# Nanobody substitutions against a plasmid stabilisation protein

The target was a plasmid stabilisation system protein from Pasteurellaceae.

Target sequence: MPKSWELSLTARSNVIEILQSVEDYTGHWLSAVSLWEQLQNKLDLIAFMPTIGRRREDGTLETFCRNYRIVYEIHLEKVYIITIIHSRRLYPRPS

Starting nanobody, numbered sequentially along the chain: EVQLVESGGGVVQPGGSLRLSCVASRITVEDNIMAWYRQTPGNQRDWLATINTDGKTSYADSVKGRFTVSRDNAKNTVYLQMNSLRPEDTALYYCRDIVDDYWGQGTLVTVSS

Modelled complex:
Amino acid sequence: MPKSWELSLTARSNVIEILQSVEDYTGHWLSAVSLWEQLQNKLDLIAFMPTIGRRREDGTLETFCRNYRIVYEIHLEKVYIITIIHSRRLYPRPS
Amino acid sequence: EVQLVESGGGVVQPGGSLRLSCVASRITVEDNIMAWYRQTPGNQRDWLATINTDGKTSYADSVKGRFTVSRDNAKNTVYLQMNSLRPEDTALYYCRDIVDDYWGQGTLVTVSS
Repeated sequence: MPKSWELSLTARSNVIEILQSVEDYTGHWLSAVSLWEQLQNKLDLIAFMPTIGRRREDGTLETFCRNYRIVYEIHLEKVYIITIIHSRRLYPRPS
Repeated sequence: EVQLVESGGGVVQPGGSLRLSCVASRITVEDNIMAWYRQTPGNQRDWLATINTDGKTSYADSVKGRFTVSRDNAKNTVYLQMNSLRPEDTALYYCRDIVDDYWGQGTLVTVSS
């Protein structure tokens, strides 16, 4: 089977913040759940086809879901998700 | 691995009350978005209530004013207080760690006369 995916502690915190912000902004928790489902579907796709992302200057890969950038590494048994941030955020973490 | 164990389900008459508990292990409920869902046969799981990391709560319209989600961080437990129960509240009730996507096995609530 293709690799699985795993969230870093940072990426996990990112998701929590994103979902709470979506609920705060929309007033609709179901909108936040829908976003998380879409993100999970994208993470599943990344684990299935890890090379779909673009290479970043620090050697990590990135791809997008909705307006969110997903930064990841390909490990032997899994795809490791480093960060998930709104695509308009300037300054991804360079080395 | 994360484990979520629901309890407190049972048989109750219309208008009655029950309190469900969800005891978590390997996660801290205070640091996670925790939610309650329910499922009737042949249907998908329906969201009922959420408690965020900062303690803010949200409710589905169908249960607002009747159900209250809370937590006891010392016991690592999330609660669902269900008041003014109706026959249509009969369902299997699940606790969920939203971001880690873990579910409990559910606790059955039956509301019948």

All structures and changes in binding were computed predictions, not measurements.

## CDR2 and CDR3 against the target helices

Design 1 was T53N+S58H+I98V. What it did to predicted binding was weaken it. H58 added packing against target E23, but position 53 lost its backbone hydrogen bond to target Q20, and the shorter V98 no longer reached target W29. Binder I33 and N52 also slipped off Q20, so the losses probably outweighed the gain.

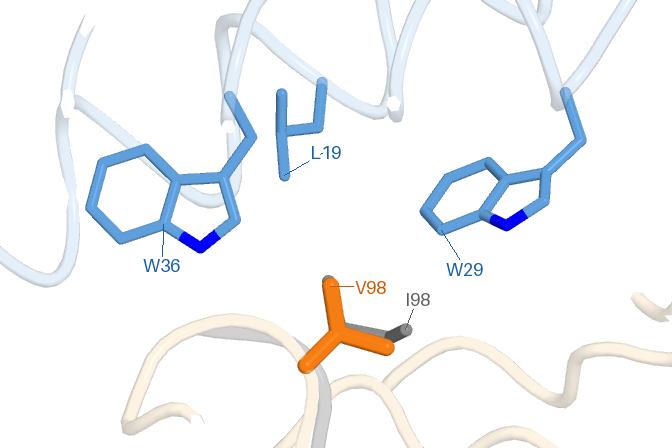
I98V beside target L19, W29 and W36, with the old side chain gray, the new one orange and target residues blue. These views use one predicted model apiece and draw its polar contacts as dashes; a bond that most other predictions lack is treated as absent in the text.

Design 2 was T53G+D97E+I98L. Basically, it pushed predicted binding far below the start. E97 formed a salt bridge with target R12, but G53 let go of target Q20, and L98 traded the backbone hydrogen bond to target W36 for side-chain contact. Glycine may also have loosened CDR2.

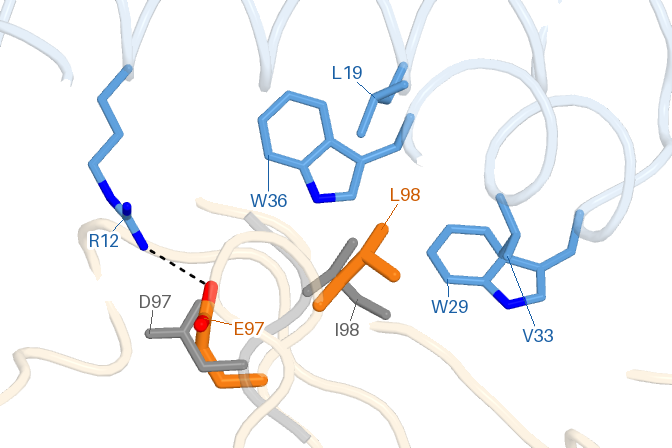
I98L and D97E with target R12, L19, W29, V33 and W36.

Design 3 was T53S+R96S+D97Q. The way I saw it, this was a large loss for predicted binding. Binder T53 had hydrogen-bonded to target Q20, while binder R96 and D97 had only grazed the target. The variant could not be placed reliably, leaving no new contacts to explain the drop.

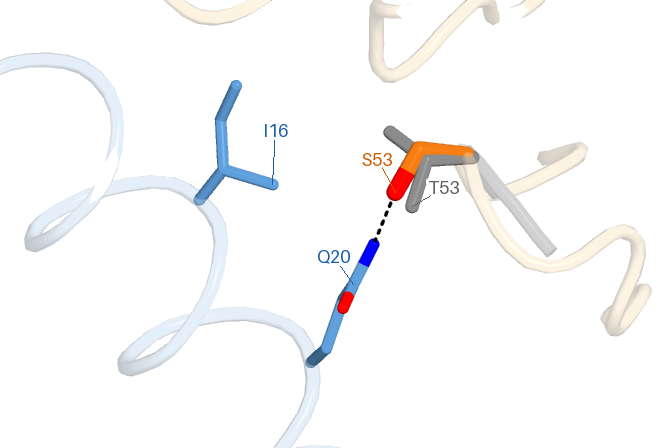
T53S with target I16 and Q20.

Design 4 was N32T+N52F+T53N. Its predicted binding outperformed the start, and it became the working design. Where N52 had rested on target Q20 alone, F52 spread across target Q20, E23 and W29. Positions 32 and 53 gave up their hydrogen bonds, while binder D31 and V99 gained contact with target R12. An aromatic ring suits a tryptophan and the carbon stems of polar side chains, making F52 a plausible contributor, though it was not tested alone.

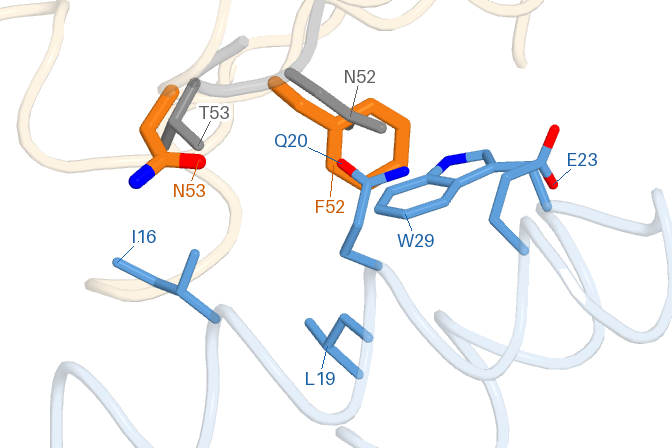
N52F and T53N with target I16, L19, Q20, E23 and W29.

Design 5 was N53H. With it, the prediction suggested, the nanobody might well bind just as before, so N53 stayed. Histidine lay against target I16, which asparagine had only brushed, but binder V99 lost contact with that same residue. The changes may have cancelled.

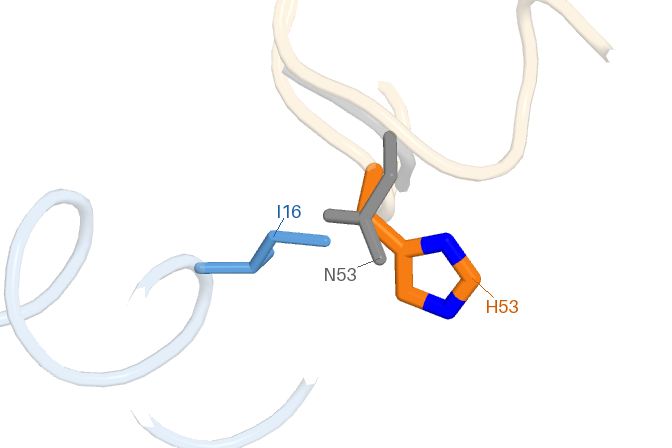
N53H beside target I16.

## The loops around target R12, I16 and W29

Design 6, D31N+T32I+I98L, was predicted to bind less avidly than the working design. The CDR1 substitutions changed little near target R12, and L98 added contact with target W36. However, binder T50 lost its hydrogen bond to target W29, and binder V99 shifted from R12 toward target V15. The new packing may have come at the expense of its neighbours.

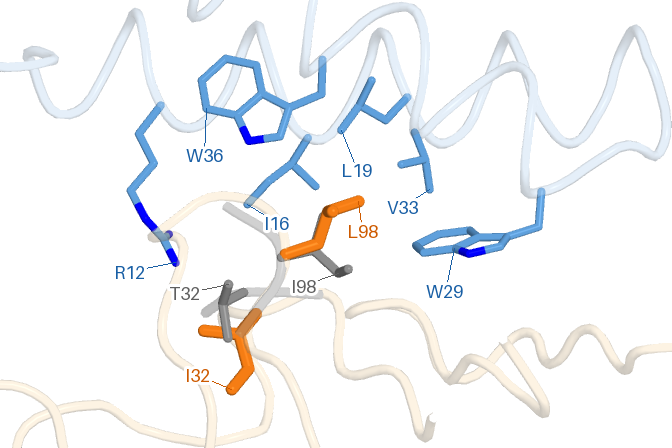
I98L and T32I with target R12, I16, L19, W29, V33 and W36.

Design 7 was T32S+F52N+D101S. Its effect on modelled binding was to weaken it. N52 hydrogen-bonded to target Q20 and S101 to target Q40, but the ring's coverage of target Q20, E23 and W29 was gone. Surface hydrogen bonds compete with water and were probably poor compensation.

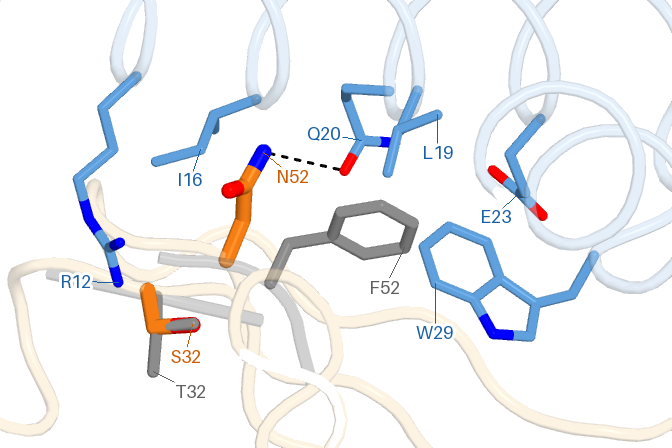
F52N and T32S with target R12, I16, L19, Q20, E23 and W29.

Design 8 was T28S+D31L+V99I. In essence, it pushed predicted binding upward, and all three substitutions entered the working design. The contact partners did not change: S28 stayed off the target, L31 kept the backbone bond to target R12, and I99 still lay against target R12 and I16 with its backbone bonded to target W36. Isoleucine's extra carbon may have filled that space better, or removing the charge at 31 may have helped, but the contacts could not say.

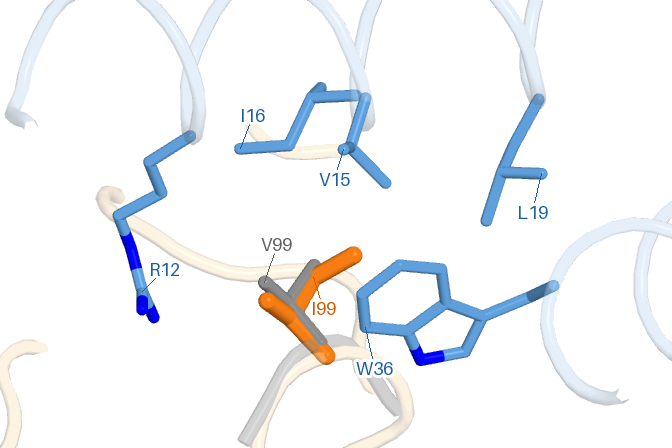
V99I with target R12, V15, I16, L19 and W36.

Design 9 was I33M. As I read the prediction, it was a large loss for binding. Methionine met target I16, L19 and W29 just as isoleucine had, but binder T50 lost its hydrogen bond to W29. Hydrophobicity alone was apparently not enough, and this patch seemed to prefer a compact, branched side chain to a long, flexible one.

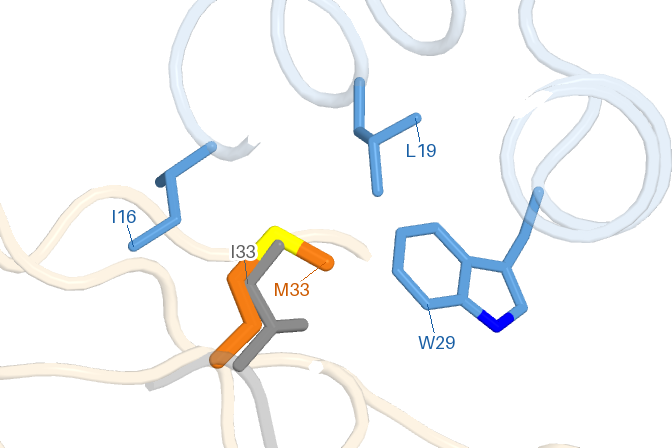
I33M with target I16, L19 and W29.

Design 10 was L31F. Its computed binding paralleled that of the working design, which kept L31. The ring added contact with target L9 and R12 while the backbone bond to R12 persisted, suggesting that more bulk here bought little.

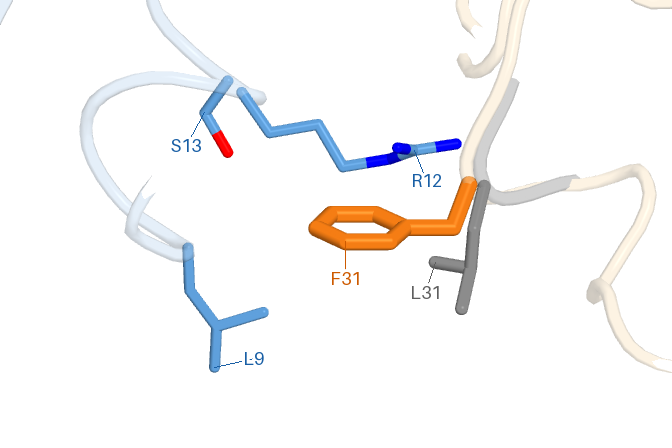
L31F with target L9, R12 and S13.

Design 11 was I33L+R96W+I99Y. With these, the nanobody was expected to bind far less avidly. L33 kept its partners, and W96 only skimmed target W29. Y99 reached target L7 and hydrogen-bonded to target R12, but gave up target I16 and the backbone bond to target W36. Binder D100 also lost its salt bridge to R12, and binder T50 its bond to W29. The bulkier residues may have crowded these interactions out.

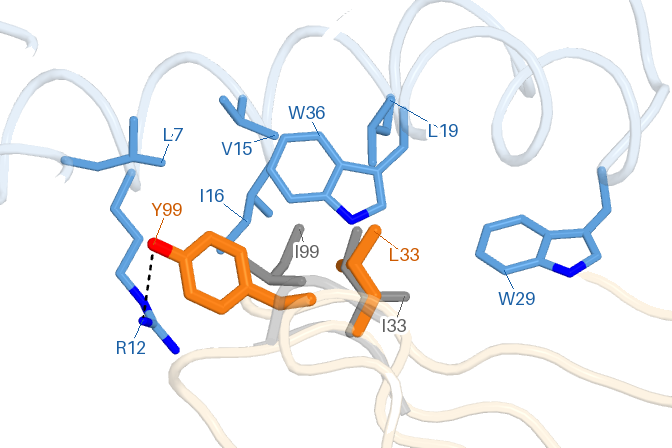
I99Y and I33L with target L7, R12, V15, I16, L19, W29 and W36.

## CDR1 and CDR2 near target Q20 and E23

Design 12, L31Q+F52Q+K56Q, was predicted to bind much less avidly than the working design. Q31 kept the backbone bond, but Q52 hardly reached the surface the ring had covered, and Q56 lost lysine's faint contact with target Q20 and D24. Binder I33 also came off target I16. Thinner packing and the loss of a positive charge near an acidic patch could both have mattered.

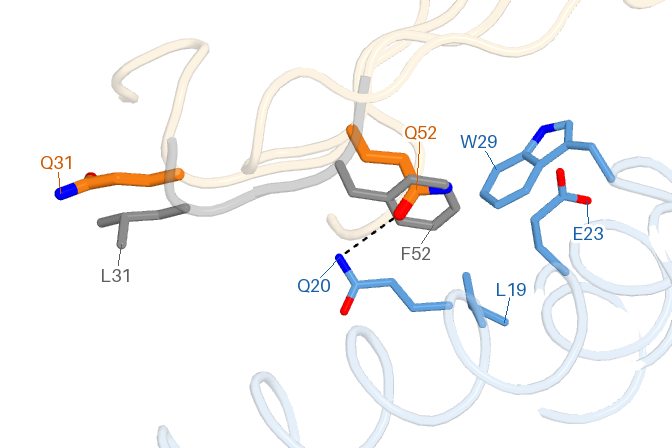
F52Q and L31Q with target L19, Q20, E23 and W29.

Design 13 was L31D+F52N+I99V. What these reversions did to predicted binding was weaken it. Positions 31 and 99 kept their partners. N52 hydrogen-bonded to target Q20 but left target E23 and W29 uncovered, and binder D54 lost its own bond to Q20. As in design 7, a small amide seemed a poor replacement for the ring.

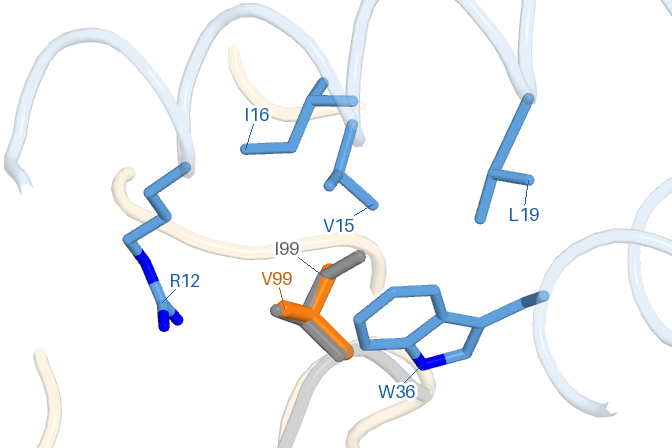
I99V with target R12, V15, I16, L19 and W36.

Design 14 was I27H+I33M+N53I. Put simply, it drove predicted binding sharply downward. H27 lost a marginal contact with target R12, I53 sat against target I16 as asparagine had, and binder D54 lost its bond to target Q20. M33 kept its partners but was the main suspect, having been costly alone. Binder T50 held its hydrogen bond this time, so breaking that bond was probably not methionine's whole problem.

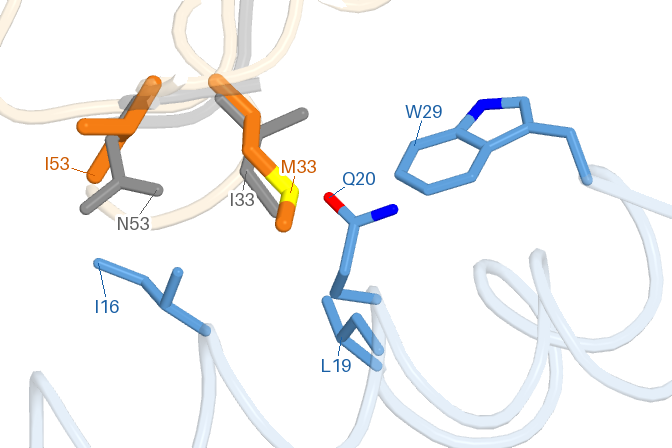
I33M and N53I with target I16, L19, Q20 and W29.

Design 15 was L31W+F52S+S58H. To my eye, it was a heavy loss for modelled binding. W31 added no contact, S52 reached only target Q20, and H58 leaned on target E23 without serine's hydrogen bond. A new bond from binder N53 to Q20 apparently could not offset the reduced hold on target E23 and W29.

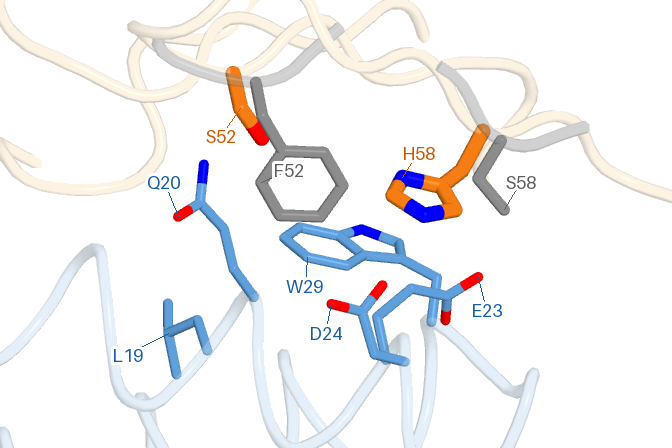
F52S and S58H with target L19, Q20, E23, D24 and W29.

Design 16 was I33M+F52H+S58Y. Its predicted binding fell far short of the working design's. The smaller, more polar ring of H52 touched only target Q20, and Y58 moved its hydrogen bond from target E23 to target D24. M33 showed unchanged partners, but its earlier penalty made the cost of the other substitutions hard to judge.

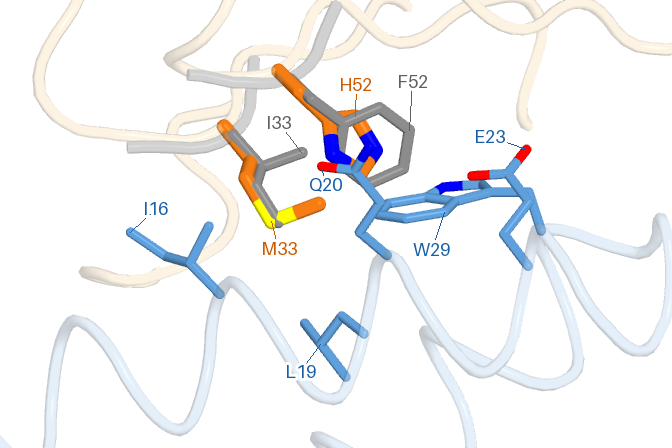
F52H and I33M with target I16, L19, Q20, E23 and W29.

## Side chains facing target W36 and E23

Design 17 was I99E. With it, by the prediction, the nanobody might well bind far less avidly. Isoleucine had nestled against target R12 and I16, whereas the variant had no dependable placement. I inferred that a charge fitted this largely hydrophobic site badly, despite the nearby arginine.

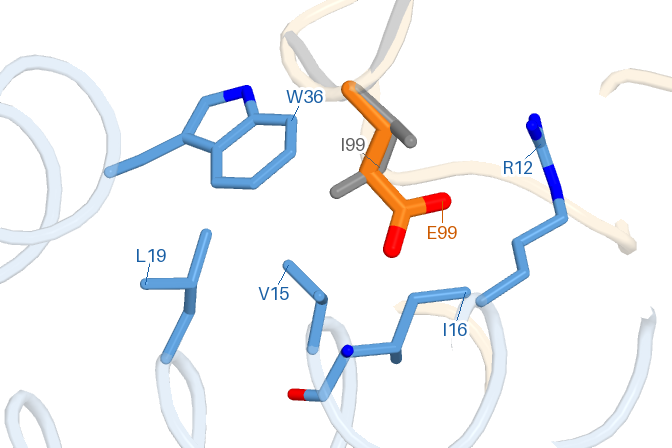
I99E laid onto the earlier design's pose, with target R12, V15, I16, L19 and W36.

Design 18, S58T, was predicted to bind more avidly than the working design and was carried forward. Threonine kept the hydrogen bond to target E23 and added packing against E23 and target W29, while binder W47 regained contact with target L30. The extra methyl group seemed to fill a small gap without disturbing the hydroxyl.

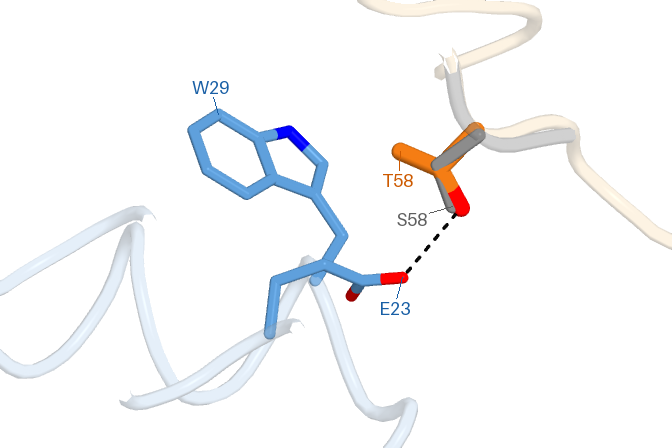
S58T with target E23 and W29.

Design 19 was I27E+F52L+I99L. What it did to computed binding was weaken it greatly. E27 made no lasting contact, L52 lost target E23 and W29, and L99 touched target W36 but lost the backbone bond to it. Both leucines preserved hydrophobic character, which hinted that shape mattered too.

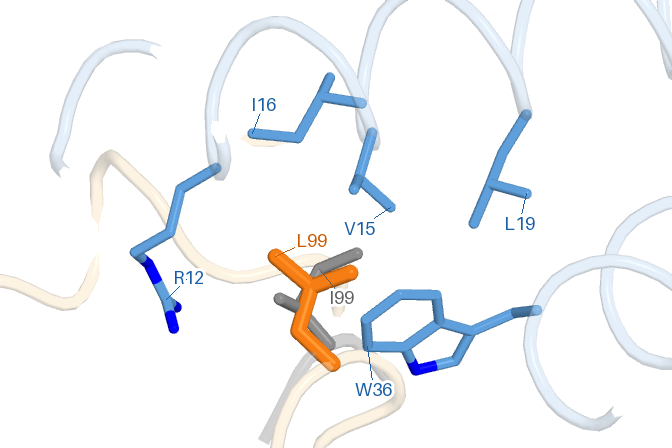
I99L with target R12, V15, I16, L19 and W36.

## The whole interface

Design 18 was the best overall, carrying T28S+D31L+N32T+N52F+T53N+S58T+V99I. Its predicted binding was far better than the start's, and its interface was modelled with confidence.

Final sequence: EVQLVESGGGVVQPGGSLRLSCVASRISVELTIMAWYRQTPGNQRDWLATIFNDGKTTYADSVKGRFTVSRDNAKNTVYLQMNSLRPEDTALYYCRDIIDDYWGQGTLVTVSS

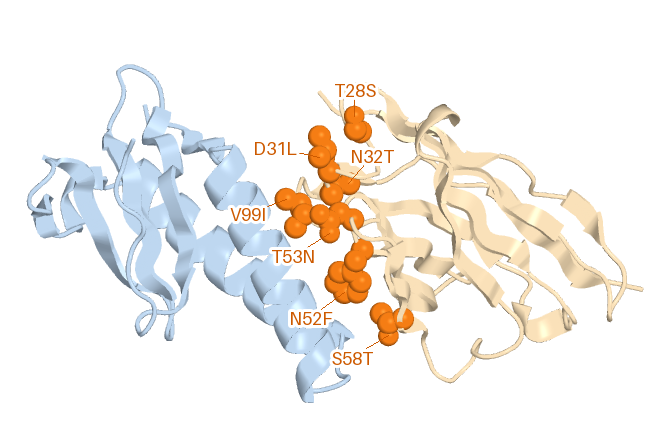
The final complex, with the target pale blue, the binder pale orange and side chains that differ from the start as orange spheres.

The predictions favored closely fitted hydrophobic side chains on the target's helical face. That meant isoleucine at binder 33 against target I16, L19 and W29, and isoleucines at binder 98 and 99 with their backbones bonded to target W36. In CDR2 they favored phenylalanine at 52 across target Q20, E23 and W29, with threonine at 58 supplying both a hydrogen bond and packing. Around these, binder W47 and T50 held target W29, while binder D54, K56 and D100 paired with target Q20, D24 and R12 respectively. Binder position 31 bonded through its backbone and accepted leucine or phenylalanine.

The clearest things to avoid were methionine at 33 and glutamate at 99, each tested alone. Combined substitutions argued less directly against smaller or polar residues at 52, bulky rings at 58, leucine or valine at 98, and leucine or tyrosine at 99. Overall, the predictions favored adding packing while keeping the bonds to target W29 and W36 intact.